The target is the molybdopterin synthase sulfur carrier subunit from Cerasicoccus.

Target sequence: MKSVTMLYFAQLSAQAGCAEERWETDVSSLQELFAELKQQHTWTLSLNKVRFARNDAFCAADESFDDGDVLAIMPPMSGG

Starting nanobody, numbered sequentially along the chain: QVQLAESGGGLVQPGGSLRLSCSASGGDGVILRDGWYRQAPGKQRELVASIRNYEGITTNYADSVKGRFTISRDNVEKRVYLEMNNLKPEDTAVYYCNARLLTSEYWGQGTQVTVSS

Predicted starting complex, target first:
């Protein structure tokens, strides 16, 4: 059982009803975590439309995470 | 860890212009927002301009600089700029760049801007 701090942005935070929450889970990868959160918060965005960050660094969806991590799920909204 | 360095400060006459630049080095972090702050002698540090780098590009300005200052970001060069036009003596201050990440915040060392006849 891992406990992580989740950070949500844009429509993900609006649909979750919060920008930050603590989340407990047994899954091992970010893509599995996304599936749990998508079901819980009824998110409409698919996995291929979001970016993940772990402790200030972008990371891939197939990466694992650790207990106590700060994880962010971000729609691709940055402009150049 | 991110390191920030400002440049482009100096002495300028009222009505003049300066362009400040802030470069980031030392690592690739998820920078959510860049900002320029300033601190005049005897005053508290105040926000001058900010640019949000995620959730769409959104700029904010202090009322005292609206219409005169413009913040922008060059993602290729990894630089943040502050274009300062129609400068006034009250703009005299040390200007600092700032970067906010998910869990961390970084500041530059500051660059002096002096507006004097």
């Amino acid at each position: 059982m891992k406990s992580v701090t989740m950070l949500y942005f844009a429509q993900l935070s609006a649909q979750a009803g919060c920008a930050e929450e603590r989340w407990e889970t047994d899954v091992s990868s970010l893509q599995e975590l996304f599936a749990e959160l998508k079901q819980q918060h009824t998110w409409t965005l698919s996995l291929n439309k979001v970016r993940f960050a772990r402790n200030d660094a972008f990371c891939a969806a197939d990466e694992s995470f650790d207990d106590g991590d700060v994880l962010a799920i971000m729609p691709p909204m940055s402009g150049g | 860890q991110v390191q920030l360095a400002e440049s482009g400060g100096g002495l300028v006459q009222p009505g003049g212009s300066l362009r400040l630049s802030c470069s980031a080095s030392g690592g690739d972090g998820v920078i959510l927002r860049d900002g320029w702050y300033r601190q005049a002698p005897g005053k508290q540090r105040e926000l001058v301009a900010s640019i949000r780098n995620y959730e769409g590009i959104t700029t904010n300005y202090a009322d005292s600089v609206k219409g005169r200052f413009t913040i922008s970001r060059d993602n290729v060069e990894k630089r943040v700029y502050l274009e300062m036009n129609n400068l006034k003596p009250e703009d005299t201050a040390v200007y600092y760049c700032n970067a906010r990440l998910l869990t961390s915040e970084y500041w530059g060392q500051g660059t002096q801007v002096t507006v004097s006849s």

All structures and binding effects here are computed, and only experiments could confirm them.

Problem: Are I57→Y in the binder's CDR2 and L102→Q in its CDR3 worth making together?

Solution: Not for binding; little change is expected. I57 only grazes target G79 and G80, whereas tyrosine rests against M77 and S78. L102 lies against target L7, F9, D56 and A72. Glutamine loses F9 but adds hydrogen bonds to the backbone of A53, D56 and V70, while binder E55 stops packing against target A10. Gains and losses may cancel. Only mutants with a predicted gain are carried forward, so the starting nanobody remains the best design so far.

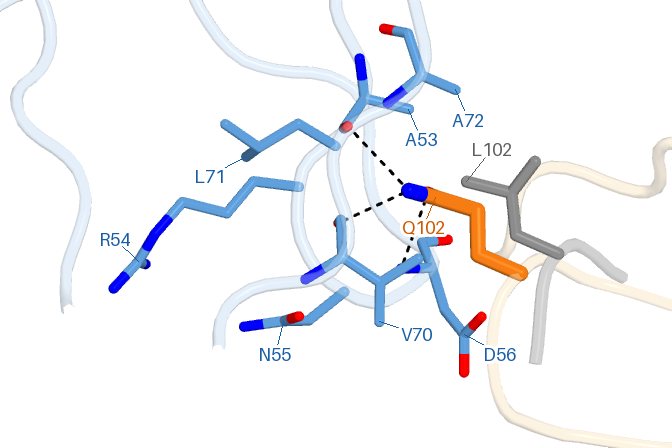
L102→Q near target A53, D56, V70 and A72, with the old side chain gray, the new one orange and target residues blue. Throughout, dashed lines are the polar contacts of just the one model drawn; the text goes by what most predictions agree on, which may be fewer bonds.

Problem: What does L32→Y in CDR1 do to the strength of the complex?

Solution: Nothing notable is predicted. Tyrosine leans on target F9 just as leucine does. Elsewhere, binder N75 gains contact with target M77 and binder E55 stops packing against target A10, apparently an even trade.

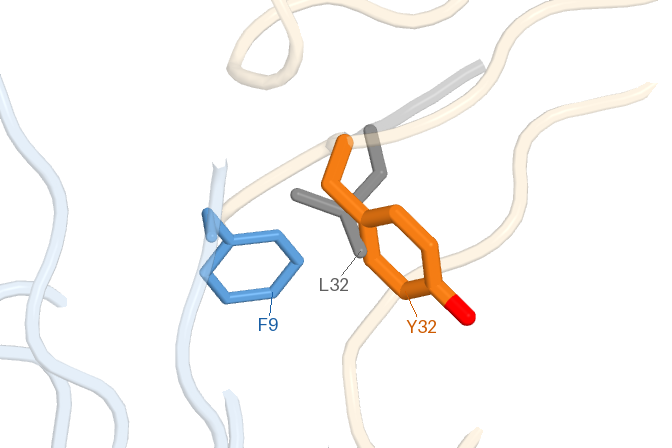
L32→Y beside target F9.

Problem: What is the verdict on L32→Y combined with G56→S in CDR2?

Solution: Detrimental, by prediction, and the mutant cannot be placed reliably on the target. Since L32→Y alone is tolerated, suspicion falls on G56→S, at least in this pairing. Binder G56 has no lasting target contact, but glycine may allow a loop shape that serine resists.

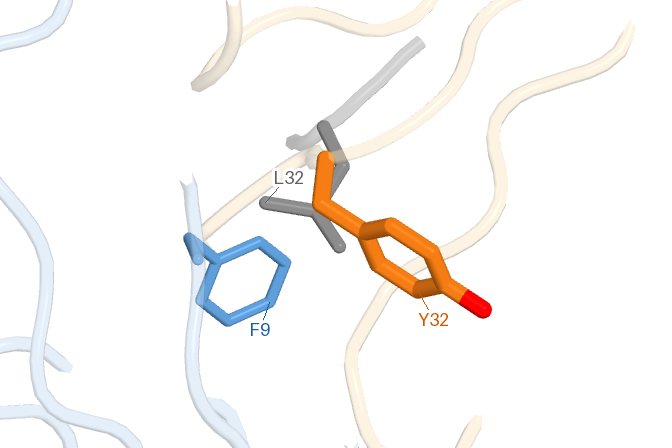
L32→Y beside target F9.

Problem: Can L102→V be regarded as beneficial for engaging the target?

Solution: No, it is predicted to be detrimental, and the binding geometry becomes uncertain. Valine is hydrophobic too, but it is shorter and branches next to the backbone. It probably cannot reach as far toward target L7 and A72 as leucine or glutamine.

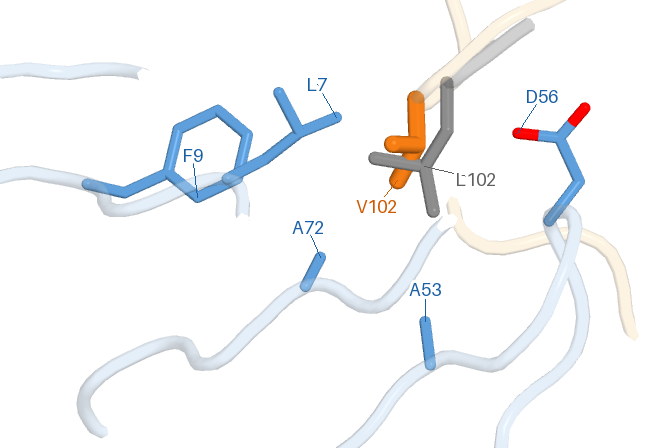
L102→V among target L7, F9, A53, D56 and A72.

Problem: How does the CDR3 mutant S104→T compare in affinity with the best design so far?

Solution: The two match closely in the prediction. Both side chains carry a hydroxyl and hydrogen-bond to target D56, and threonine's extra methyl finds no new partner.

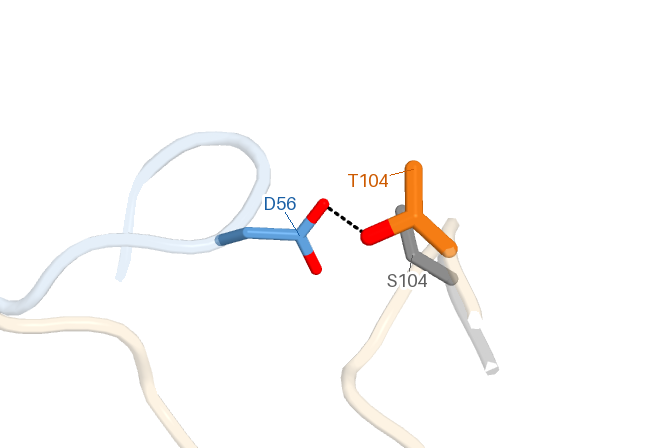
S104→T beside target D56.

Problem: Is it worth pairing L101→H with L102→R in CDR3?

Solution: Probably not; binding is predicted to fall sharply, with no dependable arrangement of the complex. L101 normally rests against target D56, and L102 occupies a largely hydrophobic patch where arginine's charge could be costly to bury. The two effects cannot be separated here.

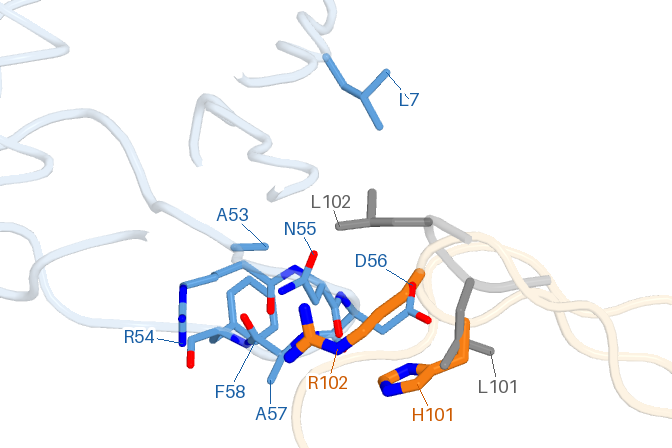
L102→R and L101→H laid onto the earlier design's pose, near target L7, A53, N55 and D56.

Problem: What do L101→I and L102→Y together do to the complex?

Solution: They weaken it greatly in the prediction, leaving the binder's position unresolved. Neither adds charge, so shape is the likelier trouble. Isoleucine branches differently beside target D56, and tyrosine's rigid ring may crowd the space near A72. Either could be responsible.

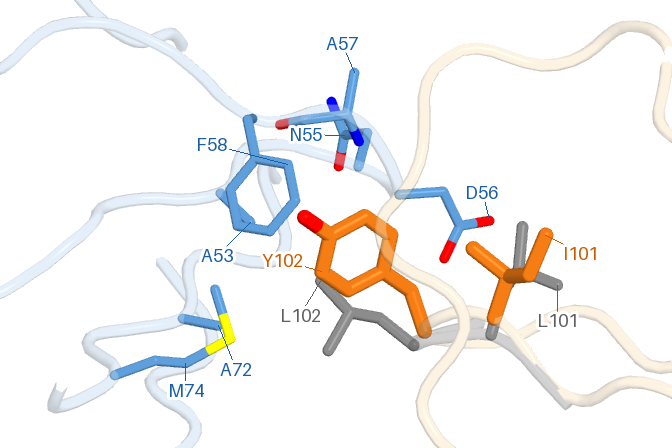
L102→Y and L101→I laid onto the earlier design's pose, near target D56, A72 and M74.

Problem: What is the verdict on L102→K?

Solution: Strongly detrimental, as computed, with no trustworthy placement. Lysine has the reach, but it would bring a charge among target L7, F9 and A72. Neutral glutamine is accommodated in the first mutant, which suggests that this site accepts polarity more readily than positive charge.

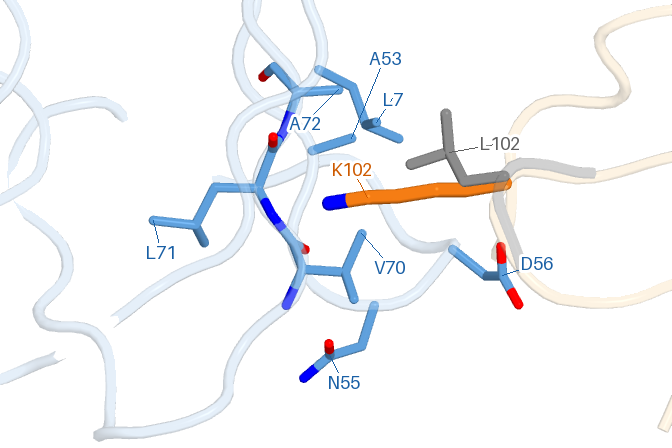
L102→K laid onto the earlier design's pose, near target L7, D56, V70 and A72.

Problem: Can V30→Q in CDR1 be regarded as beneficial?

Solution: No, it is predicted to be highly detrimental, and no clear binding mode emerges. V30 nestles against target D56, A57, F58 and M74 while forming a backbone-to-backbone hydrogen bond with D56. A longer, polar side chain probably fits this snug site badly and may disturb that bond.

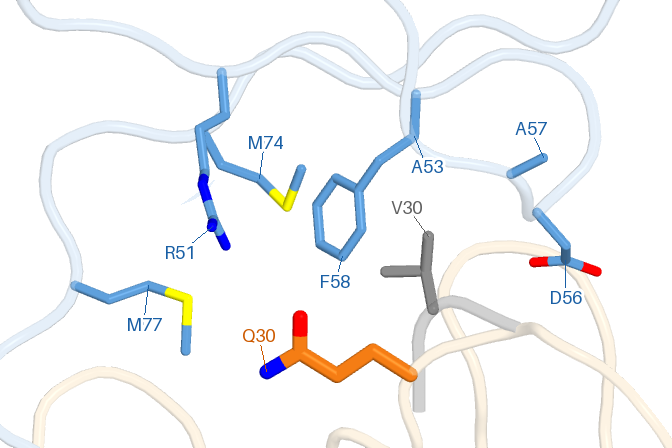
V30→Q among target D56, A57, F58 and M74.

Problem: How does the CDR2 mutant Y54→S compare with the best design so far?

Solution: Its predicted affinity falls short, and its orientation is uncertain. The tyrosine ring lies against target F9 and M74. Serine keeps a hydroxyl but gives up the broad surface that probably suits these nonpolar neighbours.

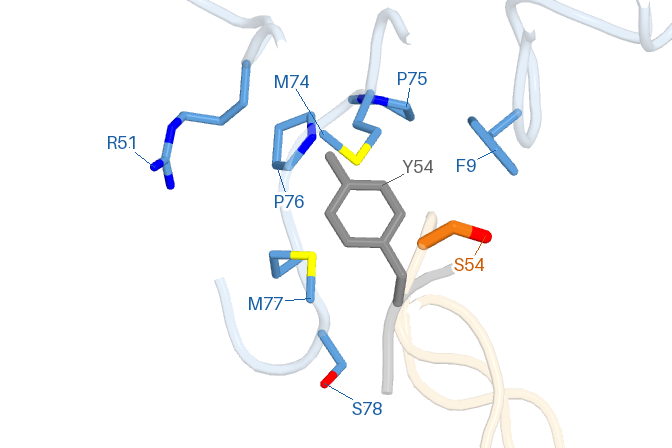
Y54→S near target F9, M74 and M77.

Problem: Is G29→A in CDR1 worth making?

Solution: Probably, yes. A gain in binding is predicted. Glycine only brushes target D56, and alanine lightly touches D56, A57 and F58. More tellingly, neighbouring binder D28 gains a backbone-to-backbone hydrogen bond with target F58. Alanine is less flexible and may steady the loop for this pairing. The mutant becomes the best design so far.

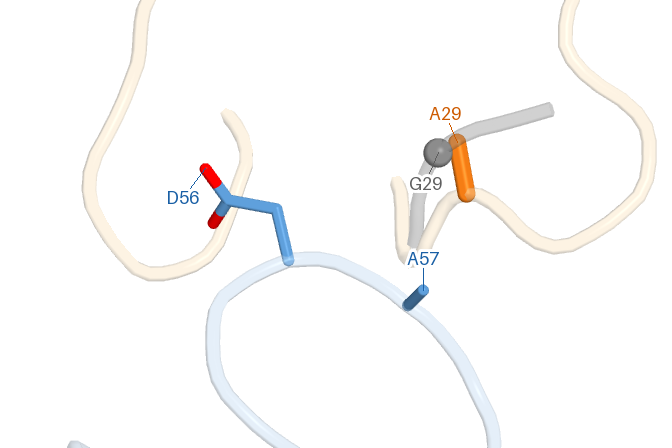
G29→A beside target D56 and A57.

Problem: What does L101→R do to the strength of the complex?

Solution: It is predicted to weaken it severely, and the binder finds no reliable position. Leucine touches target D56, so a salt bridge might seem within reach. Yet a nearby opposite charge guarantees nothing, and arginine could disrupt the CDR3 hydrogen bonds around that aspartate.

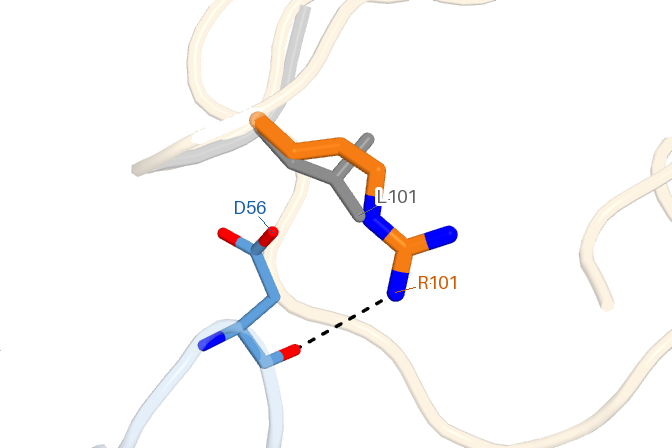
L101→R beside target D56.

Problem: What is the verdict on L32→F?

Solution: Markedly detrimental in the prediction, with the docking left in doubt. Phenylalanine looks like a natural partner for target F9, and tyrosine, only a hydroxyl larger, is tolerated here before G29→A is added. The contacts do not explain the difference.

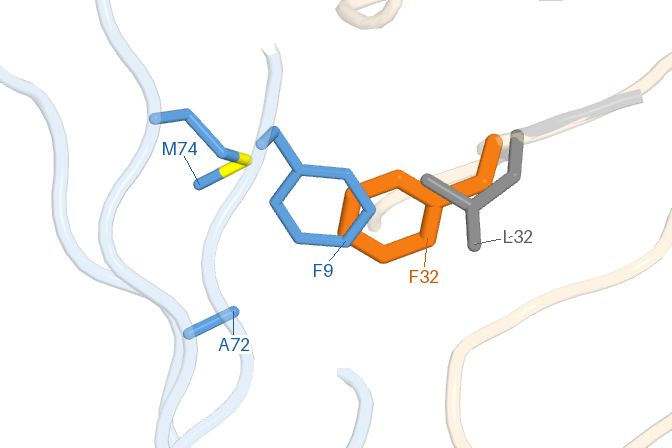
L32→F near target F9, A72 and M74.

Problem: Can A29→K be regarded as beneficial?

Solution: No, it is predicted to be inconsequential. Lysine settles against target A57, and binder D28 gains a salt bridge with target R51 and packing against F58. Binder V30, however, loses contact with target A57. The added contacts bring no net gain, so alanine stays.

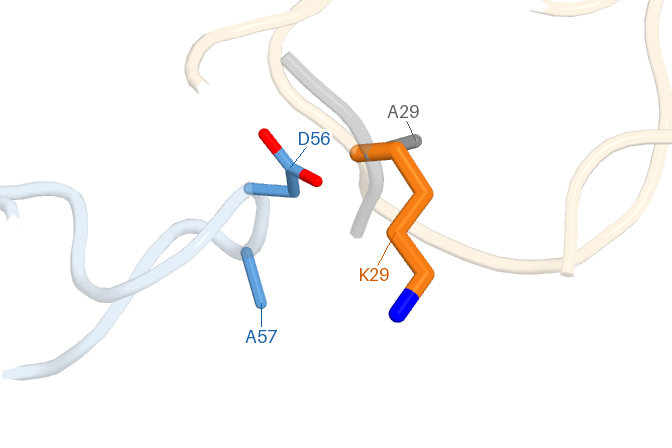
A29→K beside target D56 and A57.

Problem: How does the CDR2 mutant N53→F compare with the best design so far?

Solution: It comes out ahead in predicted affinity. Asparagine scarcely reaches target M77, whereas phenylalanine presses against it. Methionine's flexible, sulfur-containing side chain pairs well with aromatic rings, which plausibly explains the gain. N53→F is carried forward alongside G29→A.

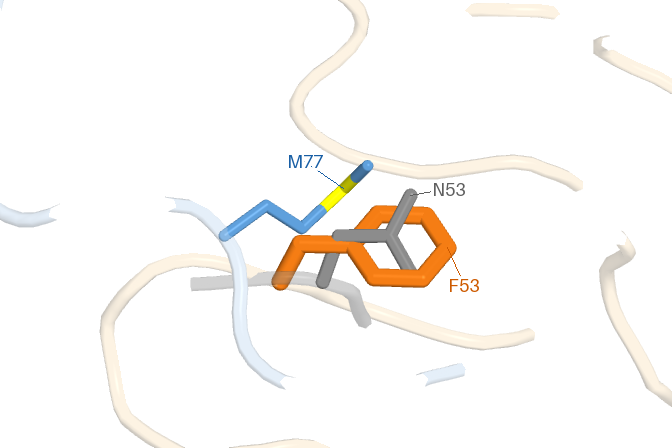
N53→F beside target M77.

Problem: Is it worth combining D28→N in CDR1 with T103→I in CDR3?

Solution: Probably, yes; binding is expected to strengthen. Asparagine keeps the backbone pairing with target F58, adds another hydrogen bond to its backbone and packs against it. Unlike aspartate, its amide can donate a hydrogen bond. Isoleucine gives up threonine's side-chain bond to target D56 but keeps the backbone bond, and extends its packing from V70 to N55 and D56. Binder S104 also gains a backbone hydrogen bond to target D56. Neither substitution can be credited alone, and both join the best design so far.

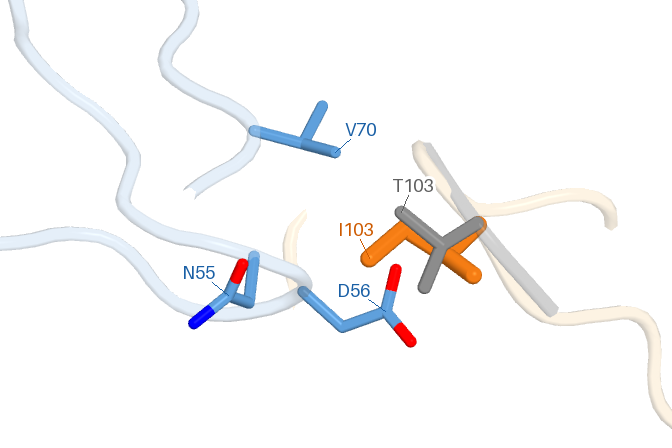
T103→I beside target N55, D56 and V70.

Problem: What do R52→N in CDR2 and S104→A in CDR3 do to the complex?

Solution: They weaken it, according to the prediction. Binder position 52 has no persistent target contact with either side chain. Alanine at 104 keeps the backbone hydrogen bond to target D56 but loses the one from the hydroxyl. This mutant alone cannot show which substitution matters.

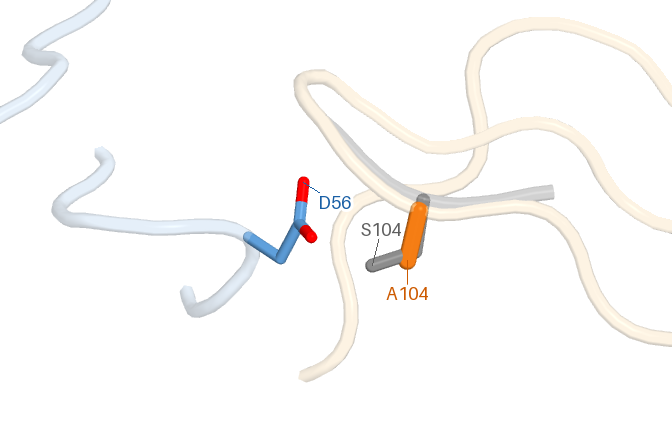
S104→A beside target D56.

Problem: What is the verdict on S104→A by itself?

Solution: Neutral, as computed. The same hydroxyl bond to target D56 disappears, the backbone bond stays, and binder I57 gains contact with target G79. The hydroxyl therefore seems dispensable. The previous loss points to R52→N, alone or in combination, perhaps through an effect on the shape of CDR2.

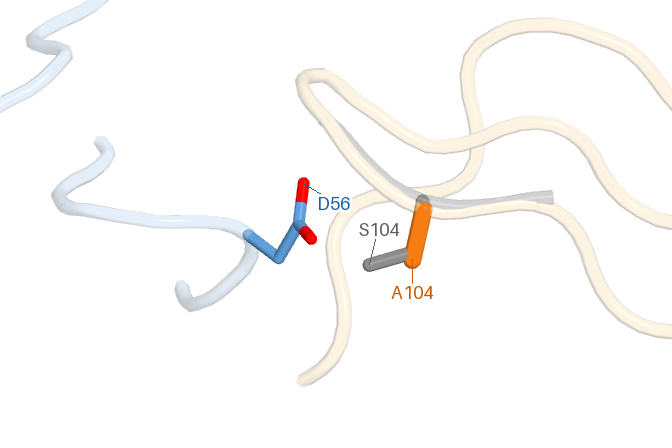
S104→A beside target D56.

Problem: Can D34→N in CDR1 be regarded as beneficial?

Solution: No, it is expected to make little difference. Neither side chain stays in touch with the target, so removing this charge probably leaves the interface undisturbed.

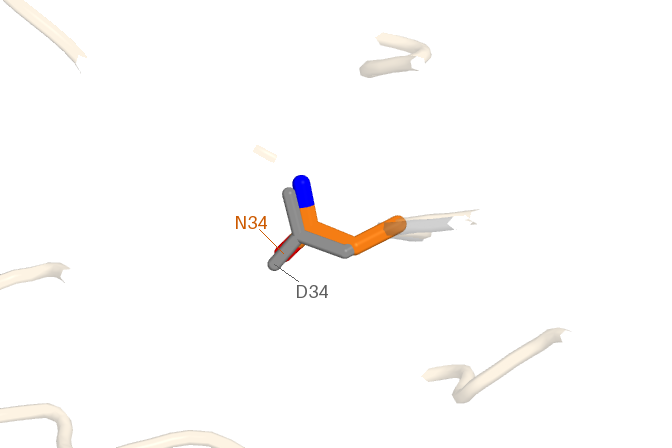
D34→N, with no target residue close enough to be drawn.

The best design overall carries D28→N, G29→A, N53→F and T103→I. It is predicted to bind far better than the starting nanobody, with moderate confidence in the modelled interface.

Final sequence: QVQLAESGGGLVQPGGSLRLSCSASGGNAVILRDGWYRQAPGKQRELVASIRFYEGITTNYADSVKGRFTISRDNVEKRVYLEMNNLKPEDTAVYYCNARLLISEYWGQGTQVTVSS

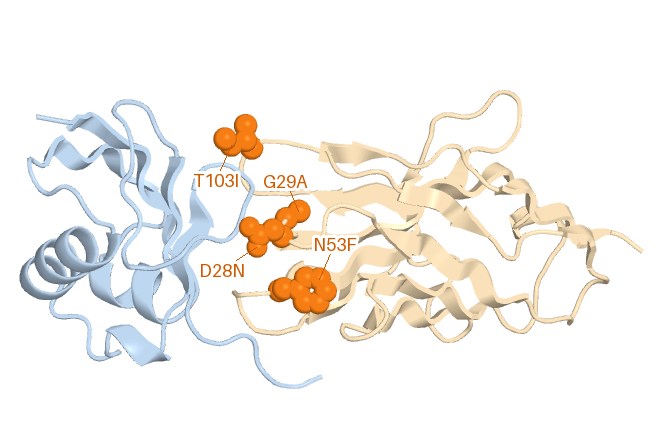
The final complex, with the target pale blue, the binder pale orange and the side chains that differ from the start as orange spheres.

What, then, does this target want? The predictions favor backbone hydrogen bonds surrounded by well-fitted nonpolar side chains. Target D56 is the hub, bonding to the backbone of binder positions 30, 102, 103 and 104, while target F58 pairs with position 28. In CDR1, they favor alanine over glycine at 29, compact valine at 30, and leucine at 32 against target F9. In CDR2, they favor aromatic rings at 53 and 54, covering target M77, F9 and M74. In CDR3, they favor leucines at 101 and 102, the latter reaching target L7 and A72. Asparagine at 28 and isoleucine at 103 are favored as a pair, and 104 accepts serine, threonine or alanine.

The predictions argue against positive charge at binder 101 or 102, valine at 102, glutamine at 30, phenylalanine at 32 and serine at 54. They also counsel care with binder R52 and G56, which may matter without steadily touching the target.